Engineer: The target is a bacterial DUF309 domain-containing protein: MSAPVPTTDPGFPAQWLELAEGICERFYEEFPDHDERYGERGRAYCAHDNAYLVAWLVDALGLAGHASFARNVSWLRGLLEARNFPMEAFRRNLTLVGDAVTRVRPDDAETIARLVAAAGES

The starting nanobody, numbered sequentially along its chain, is: QVQLVESGGGLVQVGGSLRLSCVVSGSKPLGLEMGWYRQAPGKRREMVADIDFLGSTKYAGSVKGRFTISRDNAKKTSYLQMNNVKPEDTGVYYCRLEYRDDYWGQGTQVTVSS

The two are predicted to dock like this:
């Protein structure tokens, strides 16, 4: 049993937070130098950002519409790029988000792949 | 753009209570941490309370046990419940949102009177 969702997190189902945790575990396996570069705060941003990325992708599969994911990602990319976050790592992170959401939404796999690819264009 | 709008400030009697609110607006309001700082006349701005997006809190020693910070991510709002206020709590209270940068509200005056 996972820990209960914090009482101050009404916008994130526990499932999205669990997906974000898994994305970050995989991300840091692939980019272990980021622990030294960004420290504990970097892992906190990873969890925060990936909870939103998961939520944004799920929303785009529903009422928010497909274009919404790329718009939200573009905003986040601009913010990270201005702070010299490596874009190769960001693009890989987007792929991990797509993989994670596909595991819980397998019928949407083709659409997810298209949305992730579109969001990853510079 | 991210905007922070504070409300709930005003005049409160010693020993009384006041609840401050801060609503974060903007198309994509991300916030790892939300918090409240205050500045009394002639003093530096100081941290009062801080809360991360998972609900973990920190407090200045001078307010611990009297003030409570909370956060509602769906409403993009933080709250500062101020109980048993003292004259030393008088000042301008600023909402803070942190996500790789600091974002600040314009501040709300809290005045504790006898």
């Amino acid at each position: 049993m996972s820990a209960p969702v914090p009482t101050t997190d009404p916008g994130f189902p526990a499932q999205w937070l669990e997906l974000a945790e898994g994305i970050c575990e995989r991300f840091y396996e692939e980019f272990p130098d980021h622990d030294e570069r960004y420290g504990e705060r970097g892992r906190a941003y990873c969890a925060h950002d990936n909870a939103y990325l998961v939520a944004w992708l799920v929303d785009a599969l529903g009422l928010a519409g497909h274009a919404s994911f790329a718009r939200n990602v573009s905003w986040l990319r601009g913010l990270l790029e201005a702070r010299n976050f490596p874009m190769e790592a960001f693009r890989r992170n987007l792929t991990l988000v797509g993989d994670a959401v596909t595991r819980v939404r397998p019928d949407d796999a083709e659409t997810i792949a298209r949305l992730v690819a579109a969001a990853g264009e510079s | 753009q991210v905007q922070l709008v504070e409300s709930g400030g005003g005049l409160v009697q010693v020993g009384g209570s006041l609840r401050l609110s801060c609503v974060v607006s903007g198309s994509k309001p991300l916030g790892l941490e939300m918090g409240w700082y205050r500045q009394a006349p002639g003093k530096r701005r100081e941290m009062v309370a801080d809360i991360d997006f998972l609900g973990s809190t920190k407090y200045a020693g001078s307010v611990k046990g009297r003030f409570t910070i909370s956060r509602d991510n769906a409403k993009k709002t933080s709250y500062l419940q101020m109980n048993n206020v003292k004259p030393e709590d008088t000042g301008v209270y600023y909402c803070r949102l942190e996500y790789r940068d600091d974002y600040w509200g314009q501040g709300t005056q809290v005045t504790v009177s006898s």

Analyst: All the structures and effects on binding here are computed by a model, with none measured in a laboratory.

Engineer: What does E33A, in the nanobody's CDR1, do?

Analyst: The modelled interaction gets much weaker. Glu33 forms a salt bridge with the target's Arg41, and with alanine the model cannot place the nanobody with confidence. Losing the charge, the bulk or both could be responsible. The starting design remains the running best.

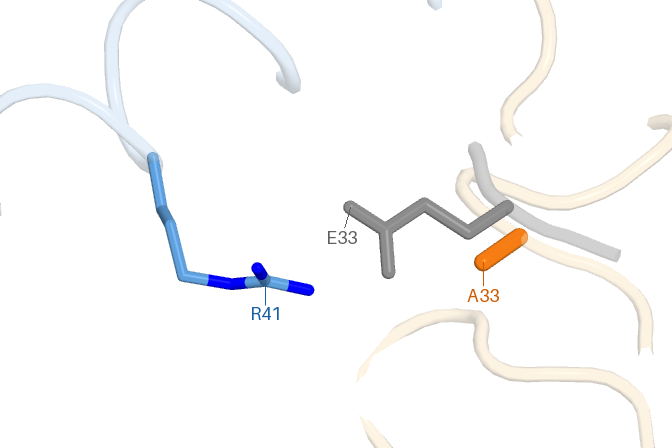
E33A beside the target's Arg41, with the old side chain gray, the new one orange and target residues blue. Dashes in these pictures mark polar contacts in a single prediction; the text follows the consensus of the predictions, so the two can differ.

Engineer: And D101S, in CDR3?

Analyst: This mutant is more likely to bind, by the model, and becomes the running best. Asp101 makes a salt bridge with the target's Arg83, whereas serine makes a hydrogen bond to it. A small, neutral polar group apparently suits this spot, though the contacts do not show why it beats a charge pair.

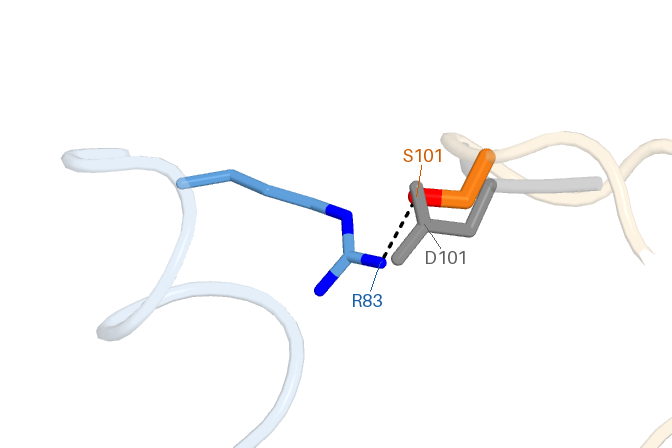
D101S with the target's Arg83.

Engineer: With Ser101 kept, what about P29V in CDR1?

Analyst: The modelled interaction gets stronger, so Val29 joins Ser101 in the running best. Like proline, valine nestles against the target's His48, Tyr52, Trp56 and Trp75. Nearby, the nanobody's Phe53 gains contact with Ala47, while its Tyr99 and Arg100 lose contact with Trp75 and Leu79, respectively. Valine may fit the aromatic patch better, or free the loop from proline's backbone constraint.

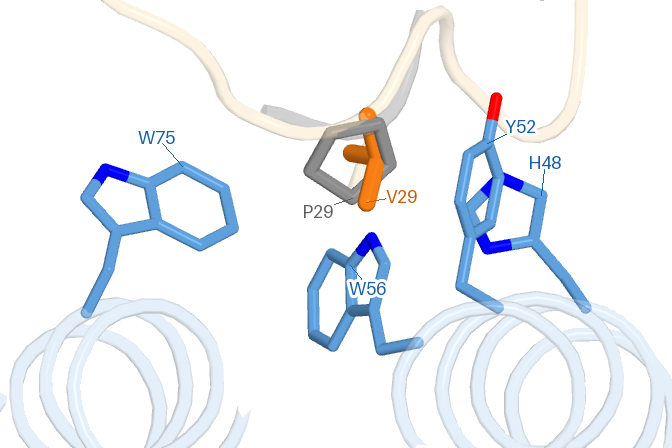
P29V among the target's His48, Tyr52, Trp56 and Trp75.

Engineer: How does L54Y, in CDR2, compare?

Analyst: It is about as likely to bind, by the model, and is not kept. Leu54 rests against the target's Leu17, while tyrosine only grazes Glu21 and Ala47. The nanobody's Phe53 shifts from Ala47 to Leu17 and Ala51, which may make up for the lost hydrophobic contact.

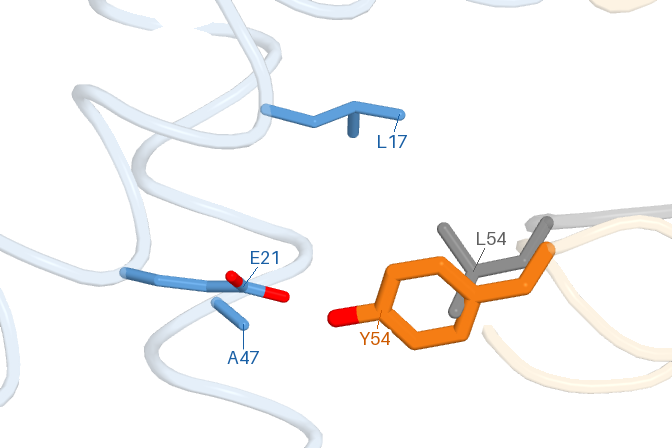
L54Y with the target's Leu17, Glu21 and Ala47.

Engineer: What happens next door with F53G?

Analyst: By the model, binding becomes far less likely. Phe53 lies against the target's Ala47 and His48, and the glycine mutant has no reliable predicted placement. Removing the side chain probably leaves that surface uncovered and may loosen CDR2.

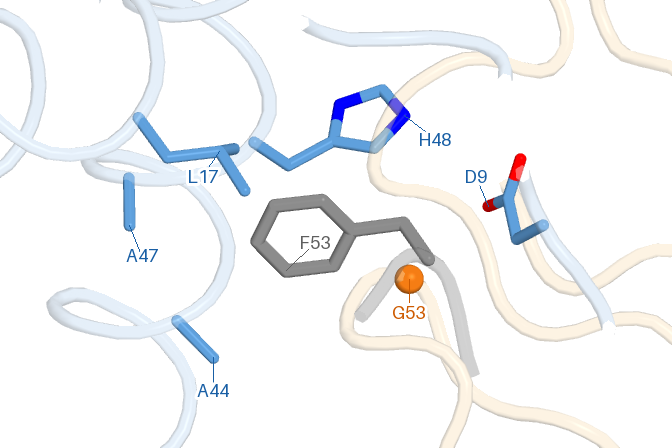
F53G overlaid on the earlier design's pose, with the target's Asp9, Leu17, Ala44, Ala47 and His48.

Engineer: Back in CDR1, what about G31H?

Analyst: That makes the modelled interaction much weaker, and no trustworthy arrangement of the complex emerges. Gly31 hydrogen bonds through its backbone to the target's His48. A bulky ring may not fit so close to the target, or the loop may need a backbone shape that glycine adopts easily.

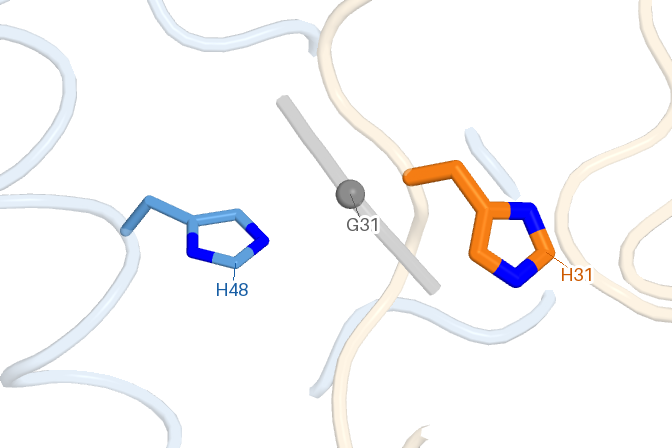
G31H next to the target's His48.

Engineer: And G26R, earlier in the same loop?

Analyst: The modelled interaction is essentially unchanged, so the running best stands. Glycine and arginine alike only skim the target's Trp75, suggesting an edge position with room to spare. Elsewhere, the nanobody's Asn73 gains contact with the target's Gly11, and Ser101 loses its hydrogen bond to Arg83.

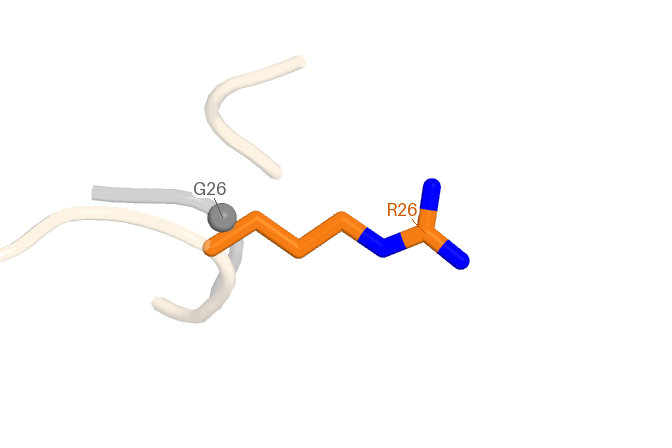
G26R, with no target residue close enough to be drawn.

Engineer: What does F53T do?

Analyst: By the model, the likelihood of binding holds steady, and Phe53 stays. Threonine keeps contact with the target's His48 and trades Ala47 for Phe12. The nanobody's Leu30 gains a backbone hydrogen bond to His48, while Ser101 loses its bond to Arg83. Taken with the glycine mutant, this suggests that position 53 needs a side chain, though not necessarily an aromatic one.

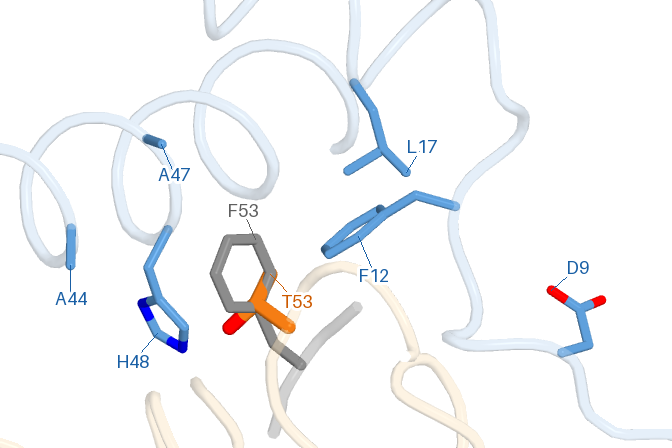
F53T with the target's Asp9, Phe12, Leu17, Ala44, Ala47 and His48.

Engineer: How does Y99R, in CDR3, fare?

Analyst: This mutant is much less likely to bind, by the model. Tyr99 fits against the target's Tyr45, His48, Asp49 and Leu79, and hydrogen bonds to Asp49. Arginine loses that bond and merely brushes Tyr45, Trp75 and Leu79. Its neighbors suffer too: Glu98 no longer rests on Tyr45, and Arg100 leaves Leu80 and sits near the target's like-charged Arg83. A flexible, charged chain seems a poor substitute for tyrosine's ring and hydroxyl.

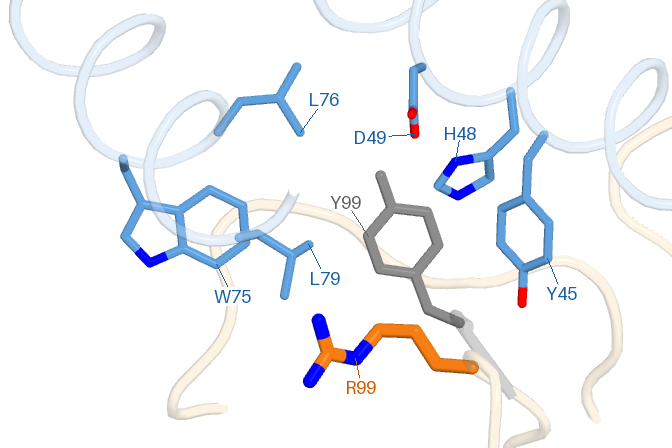
Y99R with the target's Tyr45, His48, Asp49, Trp75, Leu76 and Leu79.

Engineer: What about L30V, in CDR1?

Analyst: There is no real change in the modelled interaction, and Leu30 is retained. Both residues hydrogen bond to the target's Tyr52 through the backbone, which probably explains why trimming the side chain matters little.

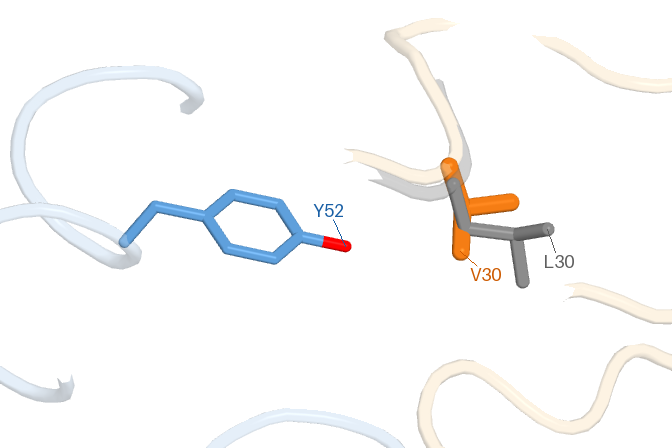
L30V beside the target's Tyr52.

Engineer: And R100H, in CDR3?

Analyst: The modelled interaction gets weaker. Histidine keeps arginine's backbone hydrogen bond to the target's Tyr45 and its contacts with Tyr45, Leu80 and Arg83, and it adds Leu79. However, the salt bridge to Asp49 disappears with no polar bond replacing it, which is the likely cost.

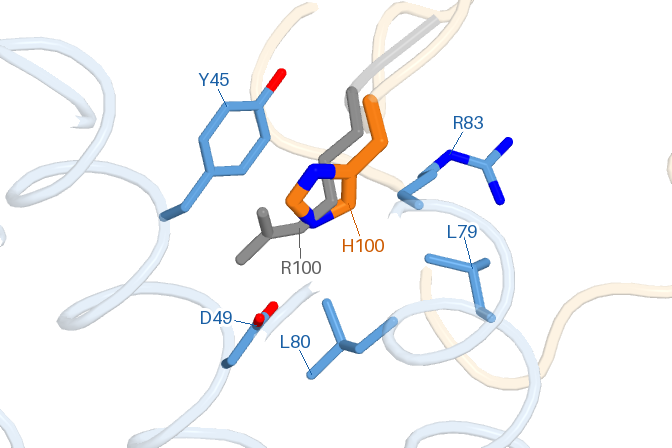
R100H with the target's Tyr45, Asp49, Leu79, Leu80 and Arg83.

Engineer: What comes of K28I, in CDR1?

Analyst: Binding is less likely, by the model. Isoleucine still touches the target's Trp56, Asn72 and Trp75, but cannot make lysine's hydrogen bond to Asn72. Gly31 also loses its backbone bond to His48, although the nanobody's Asn73 gains a bond to the backbone of the target's Pro10. Hydrophobic contact alone appears insufficient here.

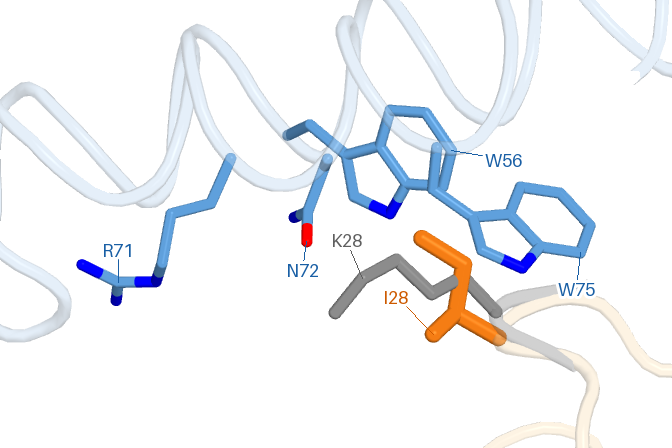
K28I with the target's Trp56, Arg71, Asn72 and Trp75.

Engineer: How about L32P, further along that loop?

Analyst: It weakens the modelled interaction. Leu32 sits against the target's Ala44 and Tyr45, whereas proline meets Tyr45 and His48. Other links disappear, from the nanobody's Lys28 to Trp56, from Leu30 to Tyr52 and from Ser101 to Arg83. Proline's rigid backbone may reshape CDR1 and shift how the nanobody sits.

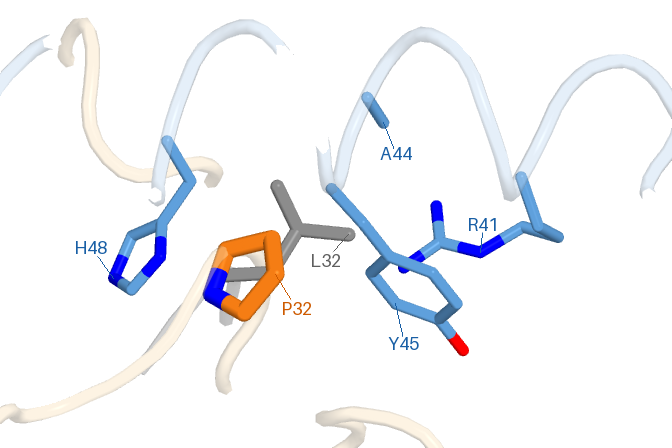
L32P with the target's Arg41, Ala44, Tyr45 and His48.

Engineer: What does E33W do?

Analyst: The model rates it about as likely to bind as the running best, which stays. Tryptophan gives up the salt bridge and has only glancing contact with the target's Arg41, so that charge pair is not indispensable. The framework residue Asn73 gains hydrogen bonds and contact with the target's Pro10. That may compensate, or tryptophan may supply bulk that alanine lacks.

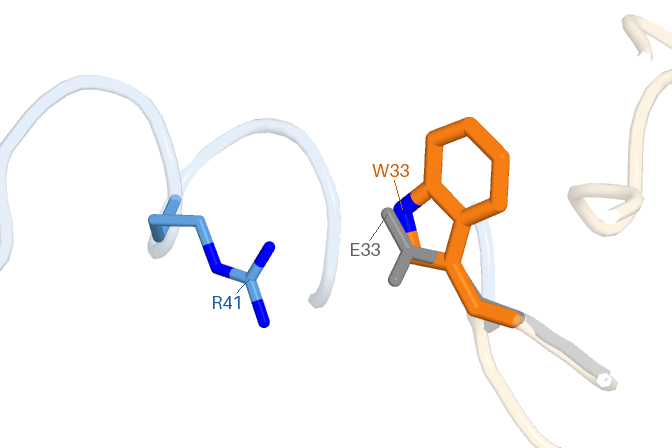
E33W beside the target's Arg41.

Engineer: And Y99F, in CDR3?

Analyst: The modelled interaction becomes far weaker. Phenylalanine still lies against the target's Tyr45, His48 and Leu79, and reaches Trp75, but it has no hydroxyl to bond with Asp49. As with arginine here, Glu98 loses its close fit against Tyr45, and Arg100 its contact with Leu80. Both mutations remove the bond to Asp49, suggesting that it anchors CDR3.

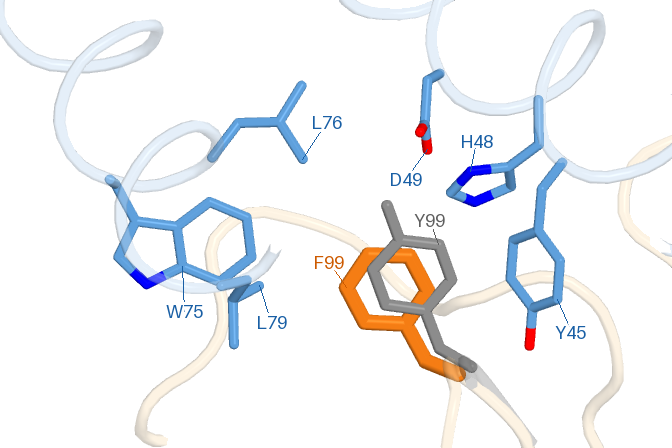
Y99F with the target's Tyr45, His48, Asp49, Trp75, Leu76 and Leu79.

Engineer: What is the effect of S27D, in CDR1?

Analyst: The nanobody becomes less likely to bind, by the model. Aspartate touches the target's Trp75 just as serine does, but Lys28 loses contact with Trp56 and Gly31 loses its backbone bond to His48. A negative charge beside the tryptophan ring may be unfavorable and nudge the loop out of position.

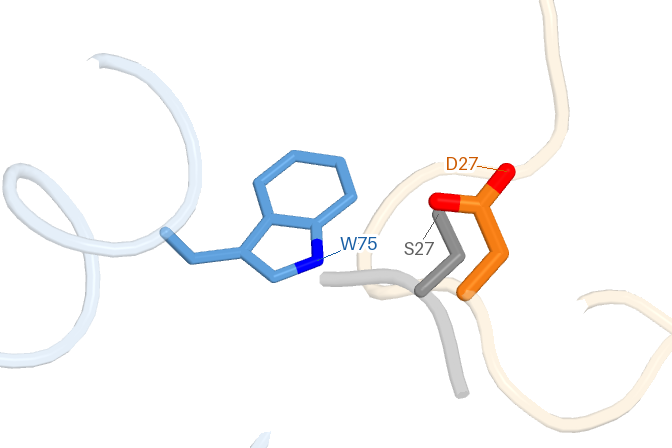
S27D against the target's Trp75.

Engineer: What about K28R, beside it?

Analyst: The modelled interaction stays level, and the mutation is not carried forward. Arginine reproduces lysine's contacts with the target's Trp56, Asn72 and Trp75, including the hydrogen bond to Asn72. Set beside the isoleucine result, this points to a long chain with a hydrogen bond donor at its tip.

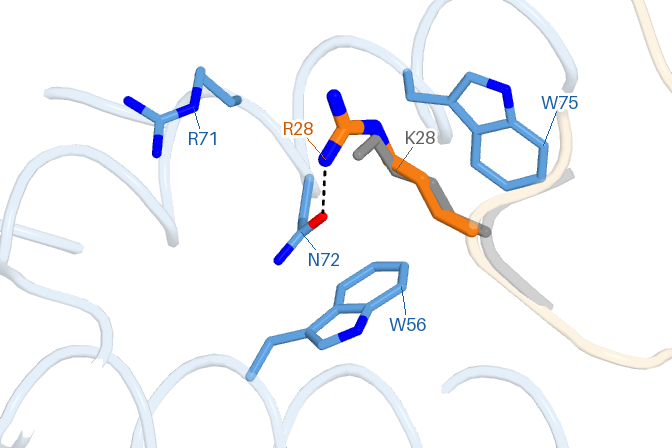
K28R with the target's Trp56, Arg71, Asn72 and Trp75.

Engineer: And R100Y, in CDR3?

Analyst: This one is more likely to bind, by the model, and becomes the running best. Tyrosine keeps the backbone bond to the target's Tyr45 and the contacts with Tyr45, Leu80 and Arg83. It replaces the salt bridge to Asp49 with a hydrogen bond and close contact, and adds a backbone bond to Arg83. The nanobody's Tyr99 regains Trp75, although links from Lys28 to Trp56, Leu30 to Tyr52 and Glu98's contact with the Tyr45 ring drop away. Unlike histidine, tyrosine still bonds to Asp49, and unlike arginine, it brings no positive charge near Arg83. Both features plausibly help.

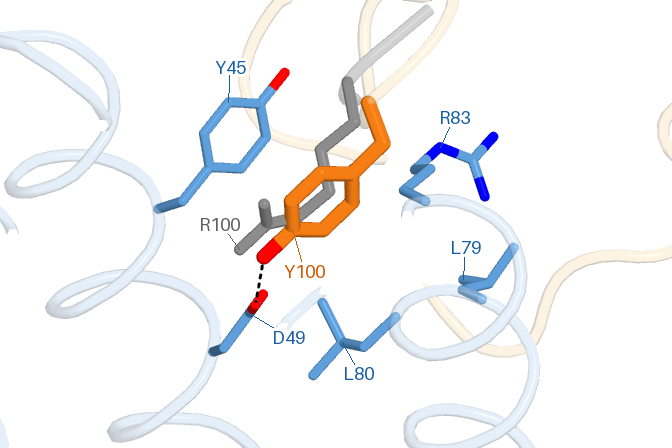
R100Y with the target's Tyr45, Asp49, Leu79, Leu80 and Arg83.

Engineer: Which design is best overall?

Analyst: The one combining P29V, R100Y and D101S. The model places it confidently and finds it far more likely to bind than the starting nanobody. Its sequence is: QVQLVESGGGLVQVGGSLRLSCVVSGSKVLGLEMGWYRQAPGKRREMVADIDFLGSTKYAGSVKGRFTISRDNAKKTSYLQMNNVKPEDTGVYYCRLEYYSDYWGQGTQVTVSS

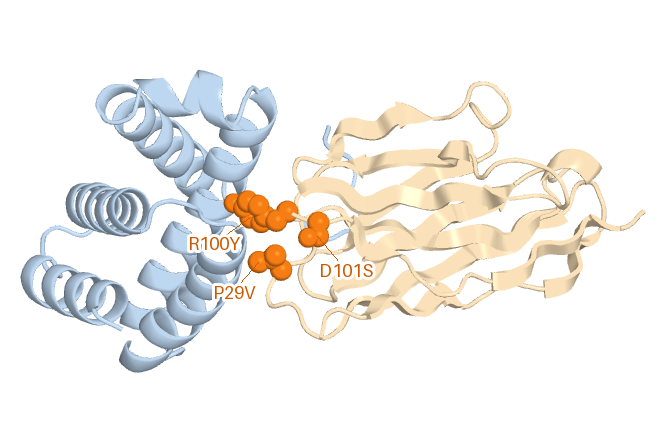
The whole final complex, with the target pale blue, the nanobody pale orange and the side chains that differ from the start as orange spheres.

Engineer: So what does this target want from a binder?

Analyst: The predictions favor a CDR3 that covers the target's Tyr45, Leu79 and Leu80 while bonding to Asp49. That means tyrosine at nanobody positions 99 and 100, followed by a small, polar serine at 101 beside the target's Arg83.

In CDR1, they favor lysine or arginine at 28 to reach the target's Asn72, and valine at 29 against its aromatic patch of His48, Tyr52, Trp56 and Trp75. Glycine at 31 and leucine at 32 are worth keeping. Position 33, near the target's Arg41, accepts glutamate or tryptophan, and position 53 in CDR2 accepts phenylalanine or threonine against His48. Positions 26, 30 and 54 tolerate the substitutions tried, without predicted gain.

The predictions argue most strongly against replacing Tyr99, even with phenylalanine, putting bulk at 31, or cutting back to alanine at 33 or glycine at 53. They also disfavor aspartate at 27, proline at 32, and side chains at 28 or 100 that give up the polar bond to the target's Asn72 or Asp49.